# Side-chain swaps in a minibinder against a DUF2059 protein

The target is a DUF2059 domain-containing protein from Bacteroidota.

Target sequence: MKKIILLSALFIFSINTFSQTTTNQEHVKSLLEVMGSGKLGVQMMENLIAVYKKSLPEVPDQFWKEFMSEVNSDTLINLMVPIYSKHFTDEEVVGLIEFYKGPLGKKIVEKMPLITQESYMVGEAWGKKLSEQAIKKLVEKGYISADEKKE

Starting binder sequence: SKKLVKLFKETIKEPAKFSGDPEAKEKIDEIADDLEKEAKDKDGDDLEDALEIKDDLMKKFLKKFPNIPPEQAIVFAAGLGFVIVIVVYSNS

Modelled complex:
């Protein structure tokens, strides 16, 4: 009787652990797909490679082709699945899927790259303004000269 | 070398553009200044020094951009790894 109760407890524990893990990973992949995470990652890699190609003209085009042959949305998503699985419960993942499939979630996925790009441009302009204001004050206080800089 | 520092600087700019942080330019400039100072005391063509610079750069970037999405973090890390490979290739 004690051995049967112990075996039943071990079986129940094993079932719960296995079921949680399997469901969480497949749902996480679906979440990352609807968030557009793979496409954003591939786009960023393409932009970075374009910058590197310009900086390294001596590197053959075939190198870049082979480098990029392993970069795709599905590969990038699969790398992220175990990371998200550690930090979100399955219920939270399912809720996020429903949000991103809805009209607000779709708008976020569509607009966030544009908002991000515009935010960077605003920050760049603001940093320039702050620098010019600080330089003007240093000149007024005599810490530096008013000479135009060559850079 | 100066090429390694230039490539590291370019590597941090791309994910910072995708961060959505309005202070991204200032944060990048601070990281770049720290990188320049560190590189003066080290040989960027030496693999061990290049790896140390890479690790320090990664720590500083993630501290200043703690909310970077994982897909951007993965691409950023791949970019750092690429720069290290170029250092090894250039020394062979």
């Amino acid at each position: 009787m004690k051995k049967i109760i112990l075996l039943s407890a071990l079986f129940i524990f094993s079932i719960n652990t296995f079921s949680q893990t399997t469901t969480n990973q497949e749902h996480v992949k679906s979440l990352l797909e609807v968030m557009g995470s793979g496409k954003l990652g591939v786009q960023m890699m393409e932009n970075l490679i374009a910058v590197y190609k310009k900086s390294l003209p001596e590197v053959p085009d075939q190198f870049w082709k082979e480098f990029m042959s392993e970069v795709n949305s599905d590969t990038l998503i699969n790398l992220m699945v175990p990371i998200y699985s550690k930090h979100f419960t399955d219920e939270e993942v399912v809720g996020l899927i429903e949000f991103y499939k809805g009209p607000l979630g779709k708008k976020i996925v569509e607009k966030m790259p544009l908002i991000t790009q515009e935010s960077y441009m605003v920050g760049e302009a603001w940093g320039k303004k702050l620098s010019e204001q600080a330089i003007k004050k240093l000149v007024e206080k005599g810490y530096i000269s008013a000479d135009e800089k060559k850079e | 070398s100066k090429k390694l520092v230039k490539l590291f600087k370019e590597t941090i700019k791309e994910p910072a553009k995708f961060s959505g942080d309005p202070e991204a330019k200032e944060k990048i400039d601070e990281i770049a200044d720290d990188l320049e100072k560190e590189a003066k005391d080290k040989d960027g063509d030496d693999l061990e020094d290049a790896l140390e610079i890479k690790d320090d750069l990664m720590k500083k970037f993630l501290k200043k951009f703690p909310n970077i999405p994982p897909e951007q973090a993965i691409v950023f890390a791949a970019g750092l790894g690429f720069v290290i490979v170029i250092v090894v290739y250039s020394n062979s």

Nothing here is measured in a lab: every structure and every outcome is a computed prediction.

## 1. Leu7 to Ile and Phe18 to Tyr

The variant with binder swaps Leu7 to Ile and Phe18 to Tyr is predicted to gain affinity. Both sit in helix 1. Leu7 rests on target Leu56, whereas Ile7 also reaches Tyr52 and Ser55. Tyr18 keeps the ring contact with target Met44 and adds a hydrogen bond to Asn47. Either gain could outweigh the packing lost on target Leu79 and Tyr84. This variant becomes the baseline, the best design so far, on which further swaps are made.

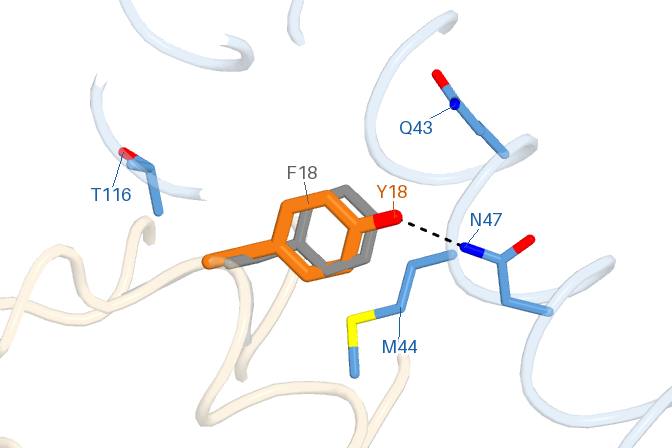
Binder Phe18 to Tyr, with the old side chain gray, the new one orange, and target Gln43, Met44, Asn47 and Thr116 blue. Only one of the repeated predictions is pictured each time, with dashes for its possible hydrogen bonds; the text counts only contacts that most of the models share.

## 2. Phe82 to Trp and Ile86 to Tyr

For predicted binding, Phe82 to Trp with Ile86 to Tyr is harmful. Both helix 4 positions face an aromatic patch on the target. Trp82 retains target Phe63, Trp64 and Phe67 but trades Tyr52 for Glu66, while Tyr86 trades target Trp64 for Val59. The larger rings may fit this patch poorly. The baseline stays.

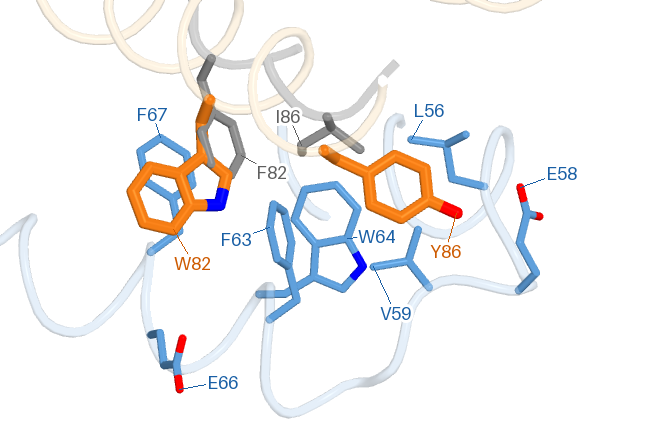
Phe82 to Trp and Ile86 to Tyr, with target Leu56, Val59, Phe63, Trp64, Glu66 and Phe67.

## 3. Ala78 to Thr and Leu80 to Ile

The model suggests that Ala78 to Thr with Leu80 to Ile leaves affinity lower than before. Thr78 presses more closely on target Met45, and position 80 still only grazes target Tyr52. Elsewhere, packing on target Leu79 and Tyr84 returns, but binder Tyr18 leaves target Met44 and binder Ile74 leaves target Leu76. Both new residues are beta-branched, which may strain helix 4. Neither is kept.

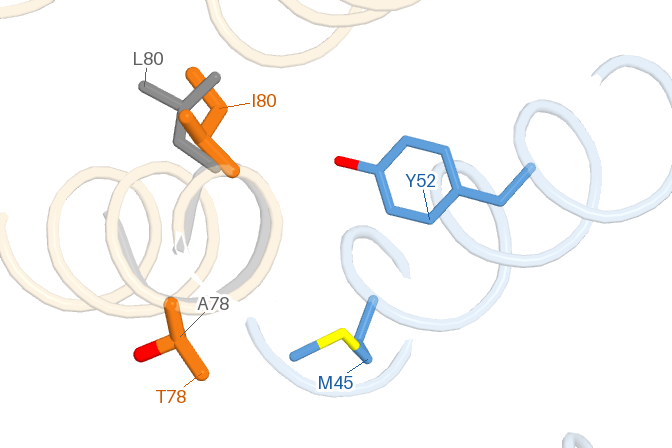
Ala78 to Thr and Leu80 to Ile, with target Met45 and Tyr52.

## 4. Val83 to Ala and Ile86 to Asp

The thing to know about Val83 to Ala with Ile86 to Asp is that it greatly weakens the predicted interaction. In the baseline, Val83 meets target Tyr52, and Ile86 lies against target Leu56, Phe63 and Trp64. The variant cannot be placed reliably, so its contacts are unknown. Burying a carboxylate among hydrophobic residues is a plausible cost, as is shortening position 83. Both swaps are dropped.

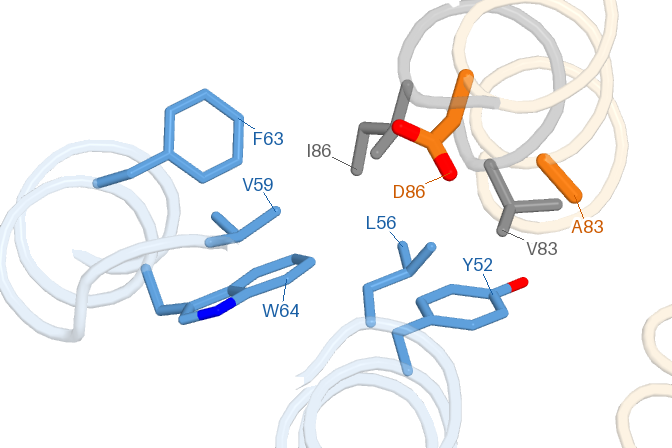
Val83 to Ala and Ile86 to Asp, with target Tyr52, Leu56, Val59, Phe63 and Trp64.

## 5. Phe76 to Leu

The expected consequence of binder Phe76 to Leu is stronger binding. The phenylalanine, in helix 4, only brushes target Met44 and Leu48, and the leucine brushes Leu48 alone. Binder Thr11 now packs against that same target leucine. Perhaps the smaller side chain lets helix 1 settle, which would make the benefit indirect. The swap joins the baseline.

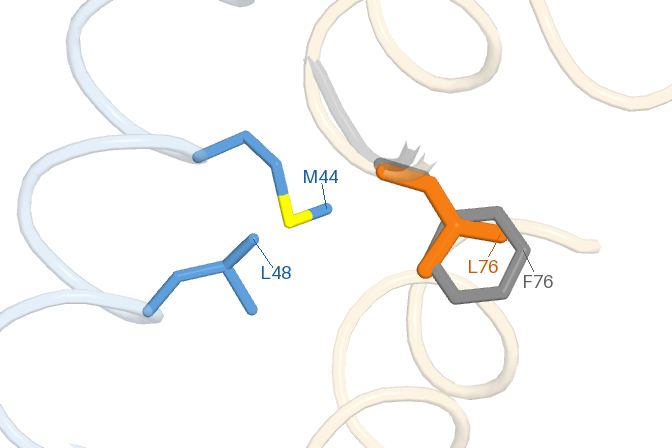
Binder Phe76 to Leu, with target Met44 and Leu48.

## 6. Thr11 to Asp, Lys17 to Leu, Gly20 to Ala and Leu76 to Met

The predicted change in binding for Thr11 to Asp, Lys17 to Leu, Gly20 to Ala and binder Leu76 to Met is a large decrease. Three positions keep their partners, while Ala20 loses faint loop contacts with target Thr116 and Ser119. Despite some gains along helix 4, binder Glu14 leaves target Leu48 and Val51, and binder Pro15 leaves target Met44. The charge of Asp11 beside target Leu48 and Tyr52 may unsettle helix 1, but this variant does not isolate it. The baseline stands.

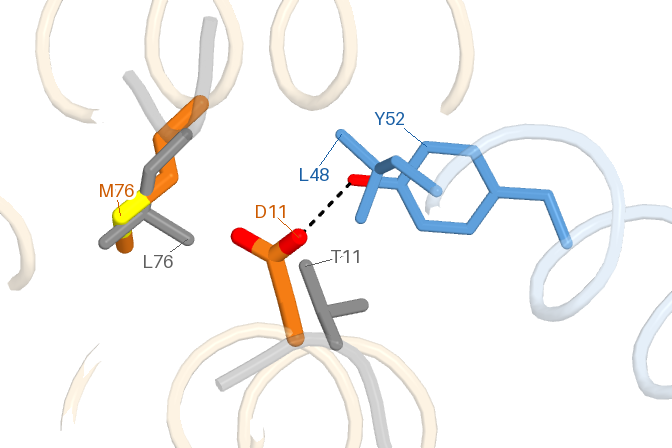
Binder Thr11 to Asp and Leu76 to Met, with target Leu48 and Tyr52.

## 7. Lys25 to Pro and Gln72 to Phe

The Lys25 to Pro and Gln72 to Phe variant is expected to gain affinity. In helix 2, position 25 shifts from target Glu124 to Tyr120. In helix 4, Gln72 contacts target Met44, while Phe72 covers Leu40 too, and a ring plausibly suits these greasy partners better than an amide. Hydrogen bonds to target Tyr52 and Asn47 disappear, so a design can improve while losing polar contacts. Both swaps carry forward.

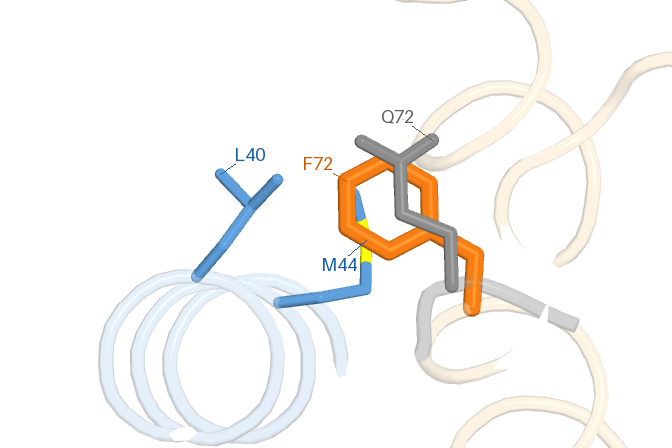
Gln72 to Phe, with target Leu40 and Met44.

## 8. Pro22 to Leu and Ile74 to Val

For modelled binding, Pro22 to Leu with Ile74 to Val is very harmful. In the baseline, loop residue Pro22 skims target Gly123, and Ile74 in helix 4 leans on target Leu76. No trustworthy arrangement of the complex emerges for the variant. An altered loop or a shorter reach at position 74 could be responsible, but there are no new contacts to decide between them. Neither swap is kept.

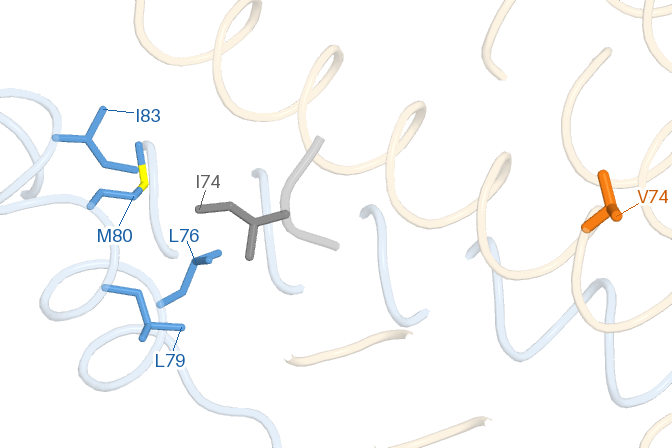
Ile74 to Val, with the variant overlaid on the baseline's pose beside target Leu76, Leu79, Met80 and Ile83.

## 9. Gly81 to Arg and Tyr89 to Ala

The model suggests that Gly81 to Arg with Tyr89 to Ala leaves affinity where it is. Neither helix 4 position holds a consistent contact with the target, before or after, which probably explains why such large changes in size matter so little. The baseline is unchanged.

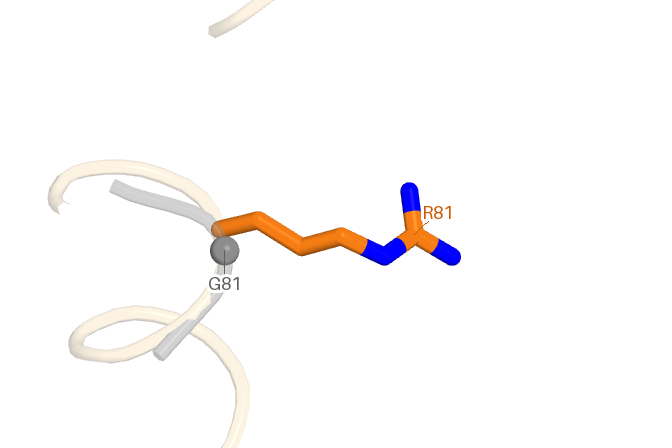
Gly81 to Arg, with no target residue near enough to draw.

## 10. Pro15 to Ala, Glu71 to Gln, Gly81 to Arg and Phe82 to Leu

Taken together, Pro15 to Ala, Glu71 to Gln, Gly81 to Arg and Phe82 to Leu strengthen the predicted interaction. Ala15 eases away from target Met44. Gln71 sheds a charge and keeps target Ser37, Gly41 and Met80, though not Leu76. Arg81 still has no steady partner. Leu82 keeps target Phe63 and Phe67, exchanging Ile49 and Trp64 for Tyr52.

Along helix 1, binder Glu10, Thr11 and Tyr18 gain hydrogen bonds to target Ser55, Tyr52 and Asn47, respectively. Removing a proline may relax that helix, but the credit belongs to the set. All four enter the baseline.

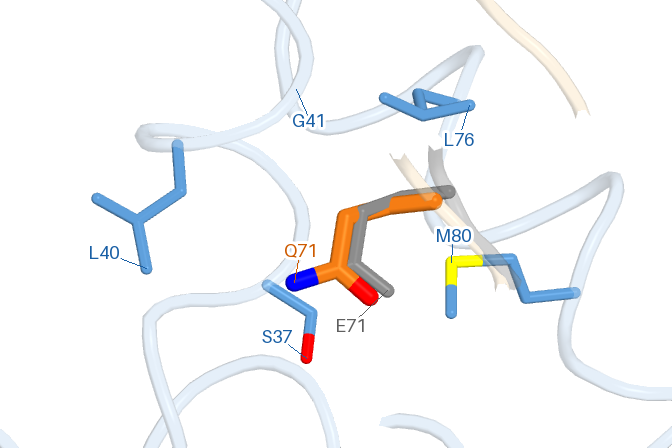
Glu71 to Gln, with target Ser37, Leu40, Gly41, Leu76 and Met80.

## 11. Lys3 to Arg and Ser90 to Leu

The computed consequence of Lys3 to Arg with Ser90 to Leu is preserved binding. Arg3, early in helix 1, keeps the salt bridge to target Glu58 and adds a hydrogen bond to the backbone of target Ser55. Leu90, late in helix 4, newly reaches target Glu58. Packing lost at binder Leu82 and Ile86 may cancel these gains. Neither swap is adopted.

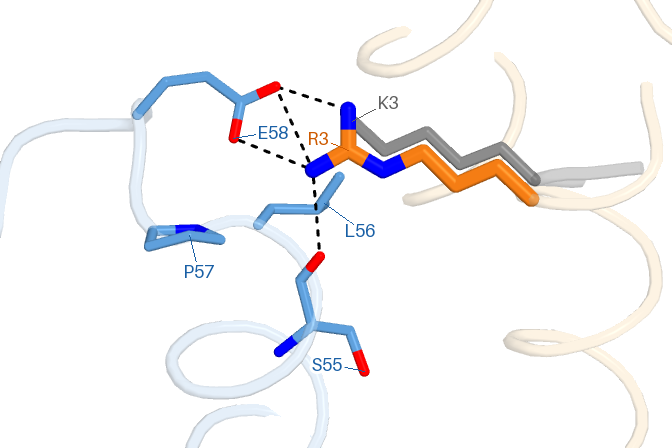
Lys3 to Arg, with target Ser55, Leu56, Pro57 and Glu58.

## 12. Phe72 to Trp and Leu76 to Ala

The predicted change in binding for binder Phe72 to Trp with Leu76 to Ala is a decrease. Phe72 spans target Leu40, Gly41 and Met44, but Trp72 holds only Met44. Position 76 remains marginal, and helix 1 loses contacts with target Leu48, Tyr52 and Ser55. The indole may be too bulky, or the alanine too small to support its neighbours. The baseline stays.

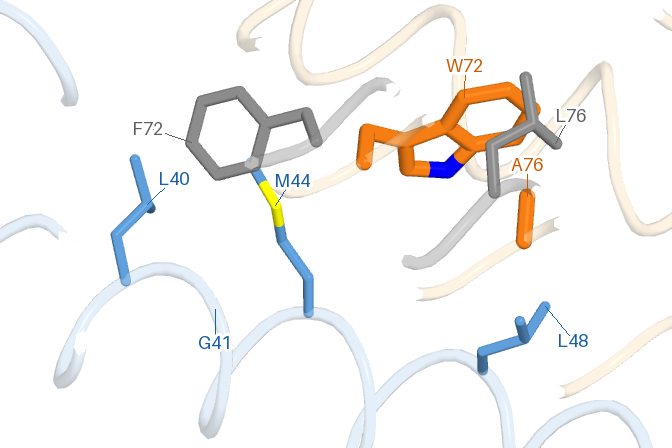
Binder Phe72 to Trp and Leu76 to Ala, with target Leu40, Gly41, Met44 and Leu48.

## 13. Ala16 to Gly, Glu26 to Ala, Asp46 to Asn and Ala77 to Ser

The variant with Ala16 to Gly, Glu26 to Ala, Asp46 to Asn and Ala77 to Ser is predicted to keep the baseline's affinity. Position 16 just grazes target Tyr120 either way, and the other three make no lasting target contact. Their peripheral placement likely explains the tolerance. None carries forward.

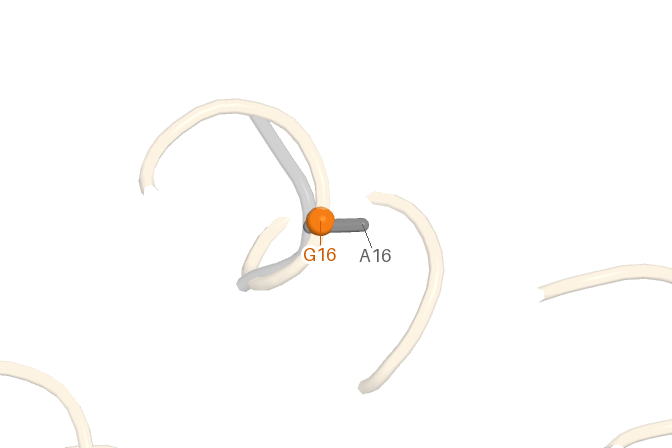
Ala16 to Gly, with no target residue close enough to show.

## 14. Lys3 to Arg and Val83 to Ile

For predicted binding, Lys3 to Arg with Val83 to Ile is inconsequential. Arg3 again pairs with target Glu58 and bonds to the backbone of target Ser55, while Ile83 meets target Tyr52 just as valine does. An extra hydrogen bond may earn little where it competes with water. The baseline is retained.

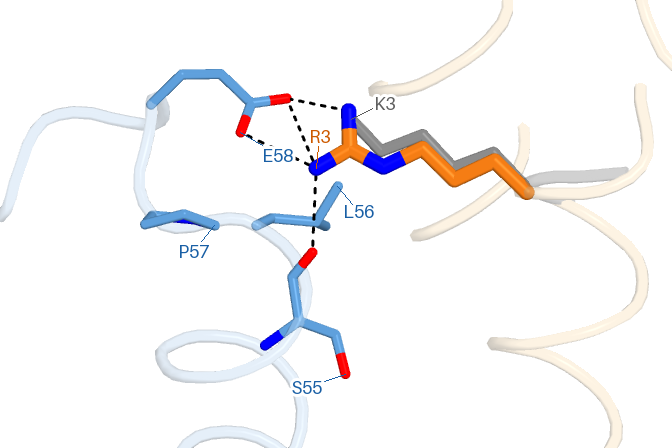
Lys3 to Arg, beside target Ser55, Leu56, Pro57 and Glu58.

## 15. Glu23 to Asn and Tyr89 to Ala

The model suggests that Glu23 to Asn with Tyr89 to Ala leaves affinity about level. Position 23, in helix 2, makes only glancing contact with target Trp126 whether charged or neutral, and position 89 again lacks a steady partner. Neither side chain appears to contribute much, and neither swap is kept.

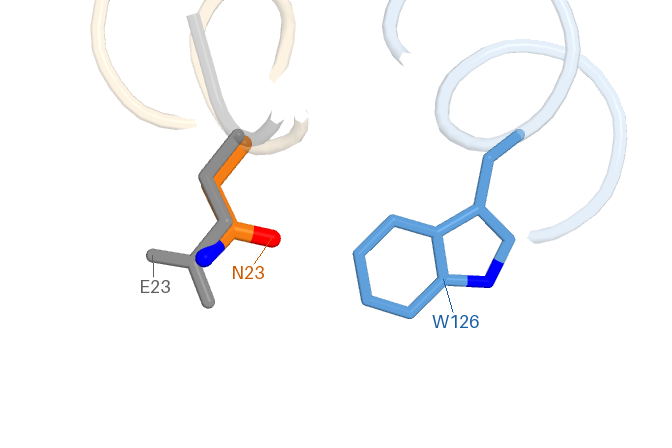
Glu23 to Asn, with target Trp126.

## 16. Ile86 to Val

The thing to know about Ile86 to Val is that it leaves the predicted interaction essentially alone. Val86 keeps target Leu56 and Phe63 but gives up Trp64, which binder Leu82 picks up. A slightly smaller hydrophobic residue seems acceptable when a neighbour covers the gap. The baseline keeps Ile86.

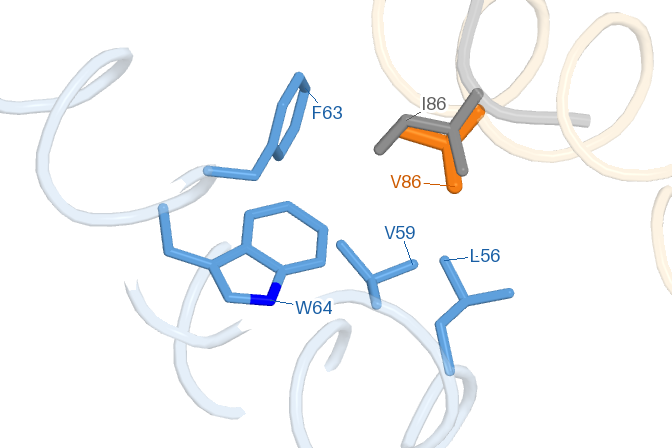
Ile86 to Val, with target Leu56, Val59, Phe63 and Trp64.

## 17. Glu10 to Leu, Pro22 to Gly, Glu23 to Asn and Tyr89 to Ala

The expected consequence of Glu10 to Leu, Pro22 to Gly, Glu23 to Asn and Tyr89 to Ala is preserved binding. Leu10 replaces a hydrogen bond to target Ser55 with packing on Val51, apparently an even trade. Positions 22 and 23 keep their faint contacts, and 89 still has none. Proline therefore seems dispensable at 22, which points to the incoming Leu22 or Val74 in variant 8. The baseline holds.

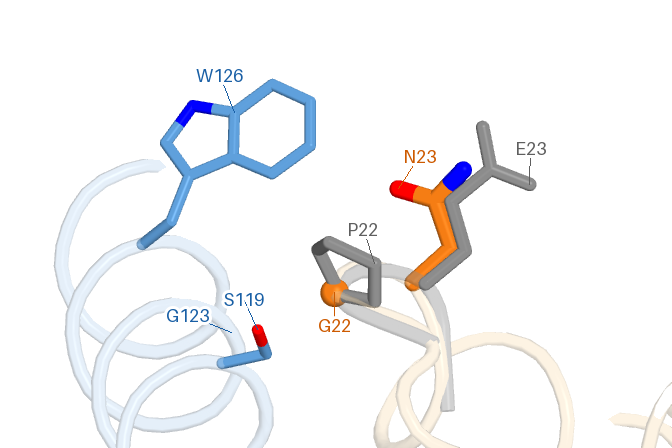
Pro22 to Gly and Glu23 to Asn, with target Ser119, Gly123 and Trp126.

## 18. Glu23 to Asn and Val83 to Ile

The predicted change in binding for Glu23 to Asn with Val83 to Ile is negligible. Asn23 still skims target Trp126, and the extra carbon of binder Ile83 finds no partner beyond target Tyr52. This agrees with variants 14 and 15, and neither swap is adopted.

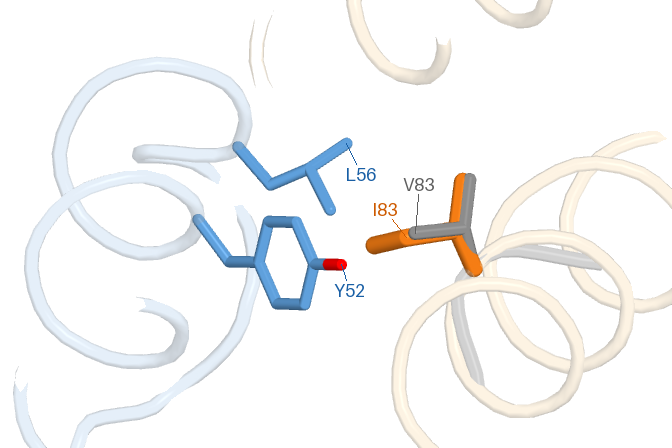
Binder Val83 to Ile, with target Tyr52 and Leu56.

## What this target wants from a binder

The best design overall is variant 10, predicted to bind far better than the start. It carries Leu7 to Ile, Pro15 to Ala, Phe18 to Tyr, Lys25 to Pro, Glu71 to Gln, Gln72 to Phe, Phe76 to Leu, Gly81 to Arg and Phe82 to Leu.

Final binder sequence: SKKLVKIFKETIKEAAKYSGDPEAPEKIDEIADDLEKEAKDKDGDDLEDALEIKDDLMKKFLKKFPNIPPQFAIVLAAGLRLVIVIVVYSNS

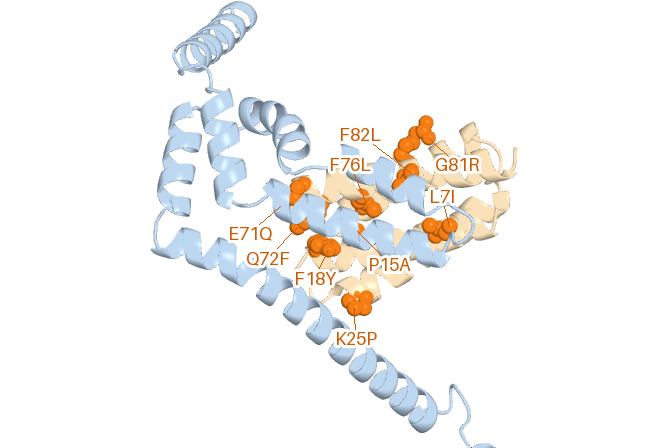
The whole final complex, with the target pale blue, the binder pale orange and side chains that differ from the start as orange spheres.

The predictions favor a hydrophobic face of moderate bulk on binder helix 4. Phe72 and Val75 cover the target around Met44, and Ile74 meets target Leu76. Leu82, Val83 and Ile86 fit the patch formed by target Tyr52, Leu56, Phe63, Trp64 and Phe67, with valine or isoleucine acceptable at 83 and 86. Leucine in place of phenylalanine at binder position 76 is the only gain traced to a single swap.

On helix 1, they favor mixed chemistry: a branched hydrophobic residue at 7, neutral hydroxyl groups at 11 and 18 facing target Tyr52 and Asn47, and lysine or arginine at 3 opposite target Glu58. Peripheral binder positions such as 23 and 89 offer little predicted gain.

The changes to avoid are less certain, because each comes with other swaps. The predictions most strongly disfavor the combinations containing aspartate at 11 or 86, and Leu22 with Val74. They also disfavor those with larger rings at 72, 82 and 86, or added beta-branching at 78 and 80. Overall, they favor closely fitting, uncharged side chains against the target's hydrophobic patches.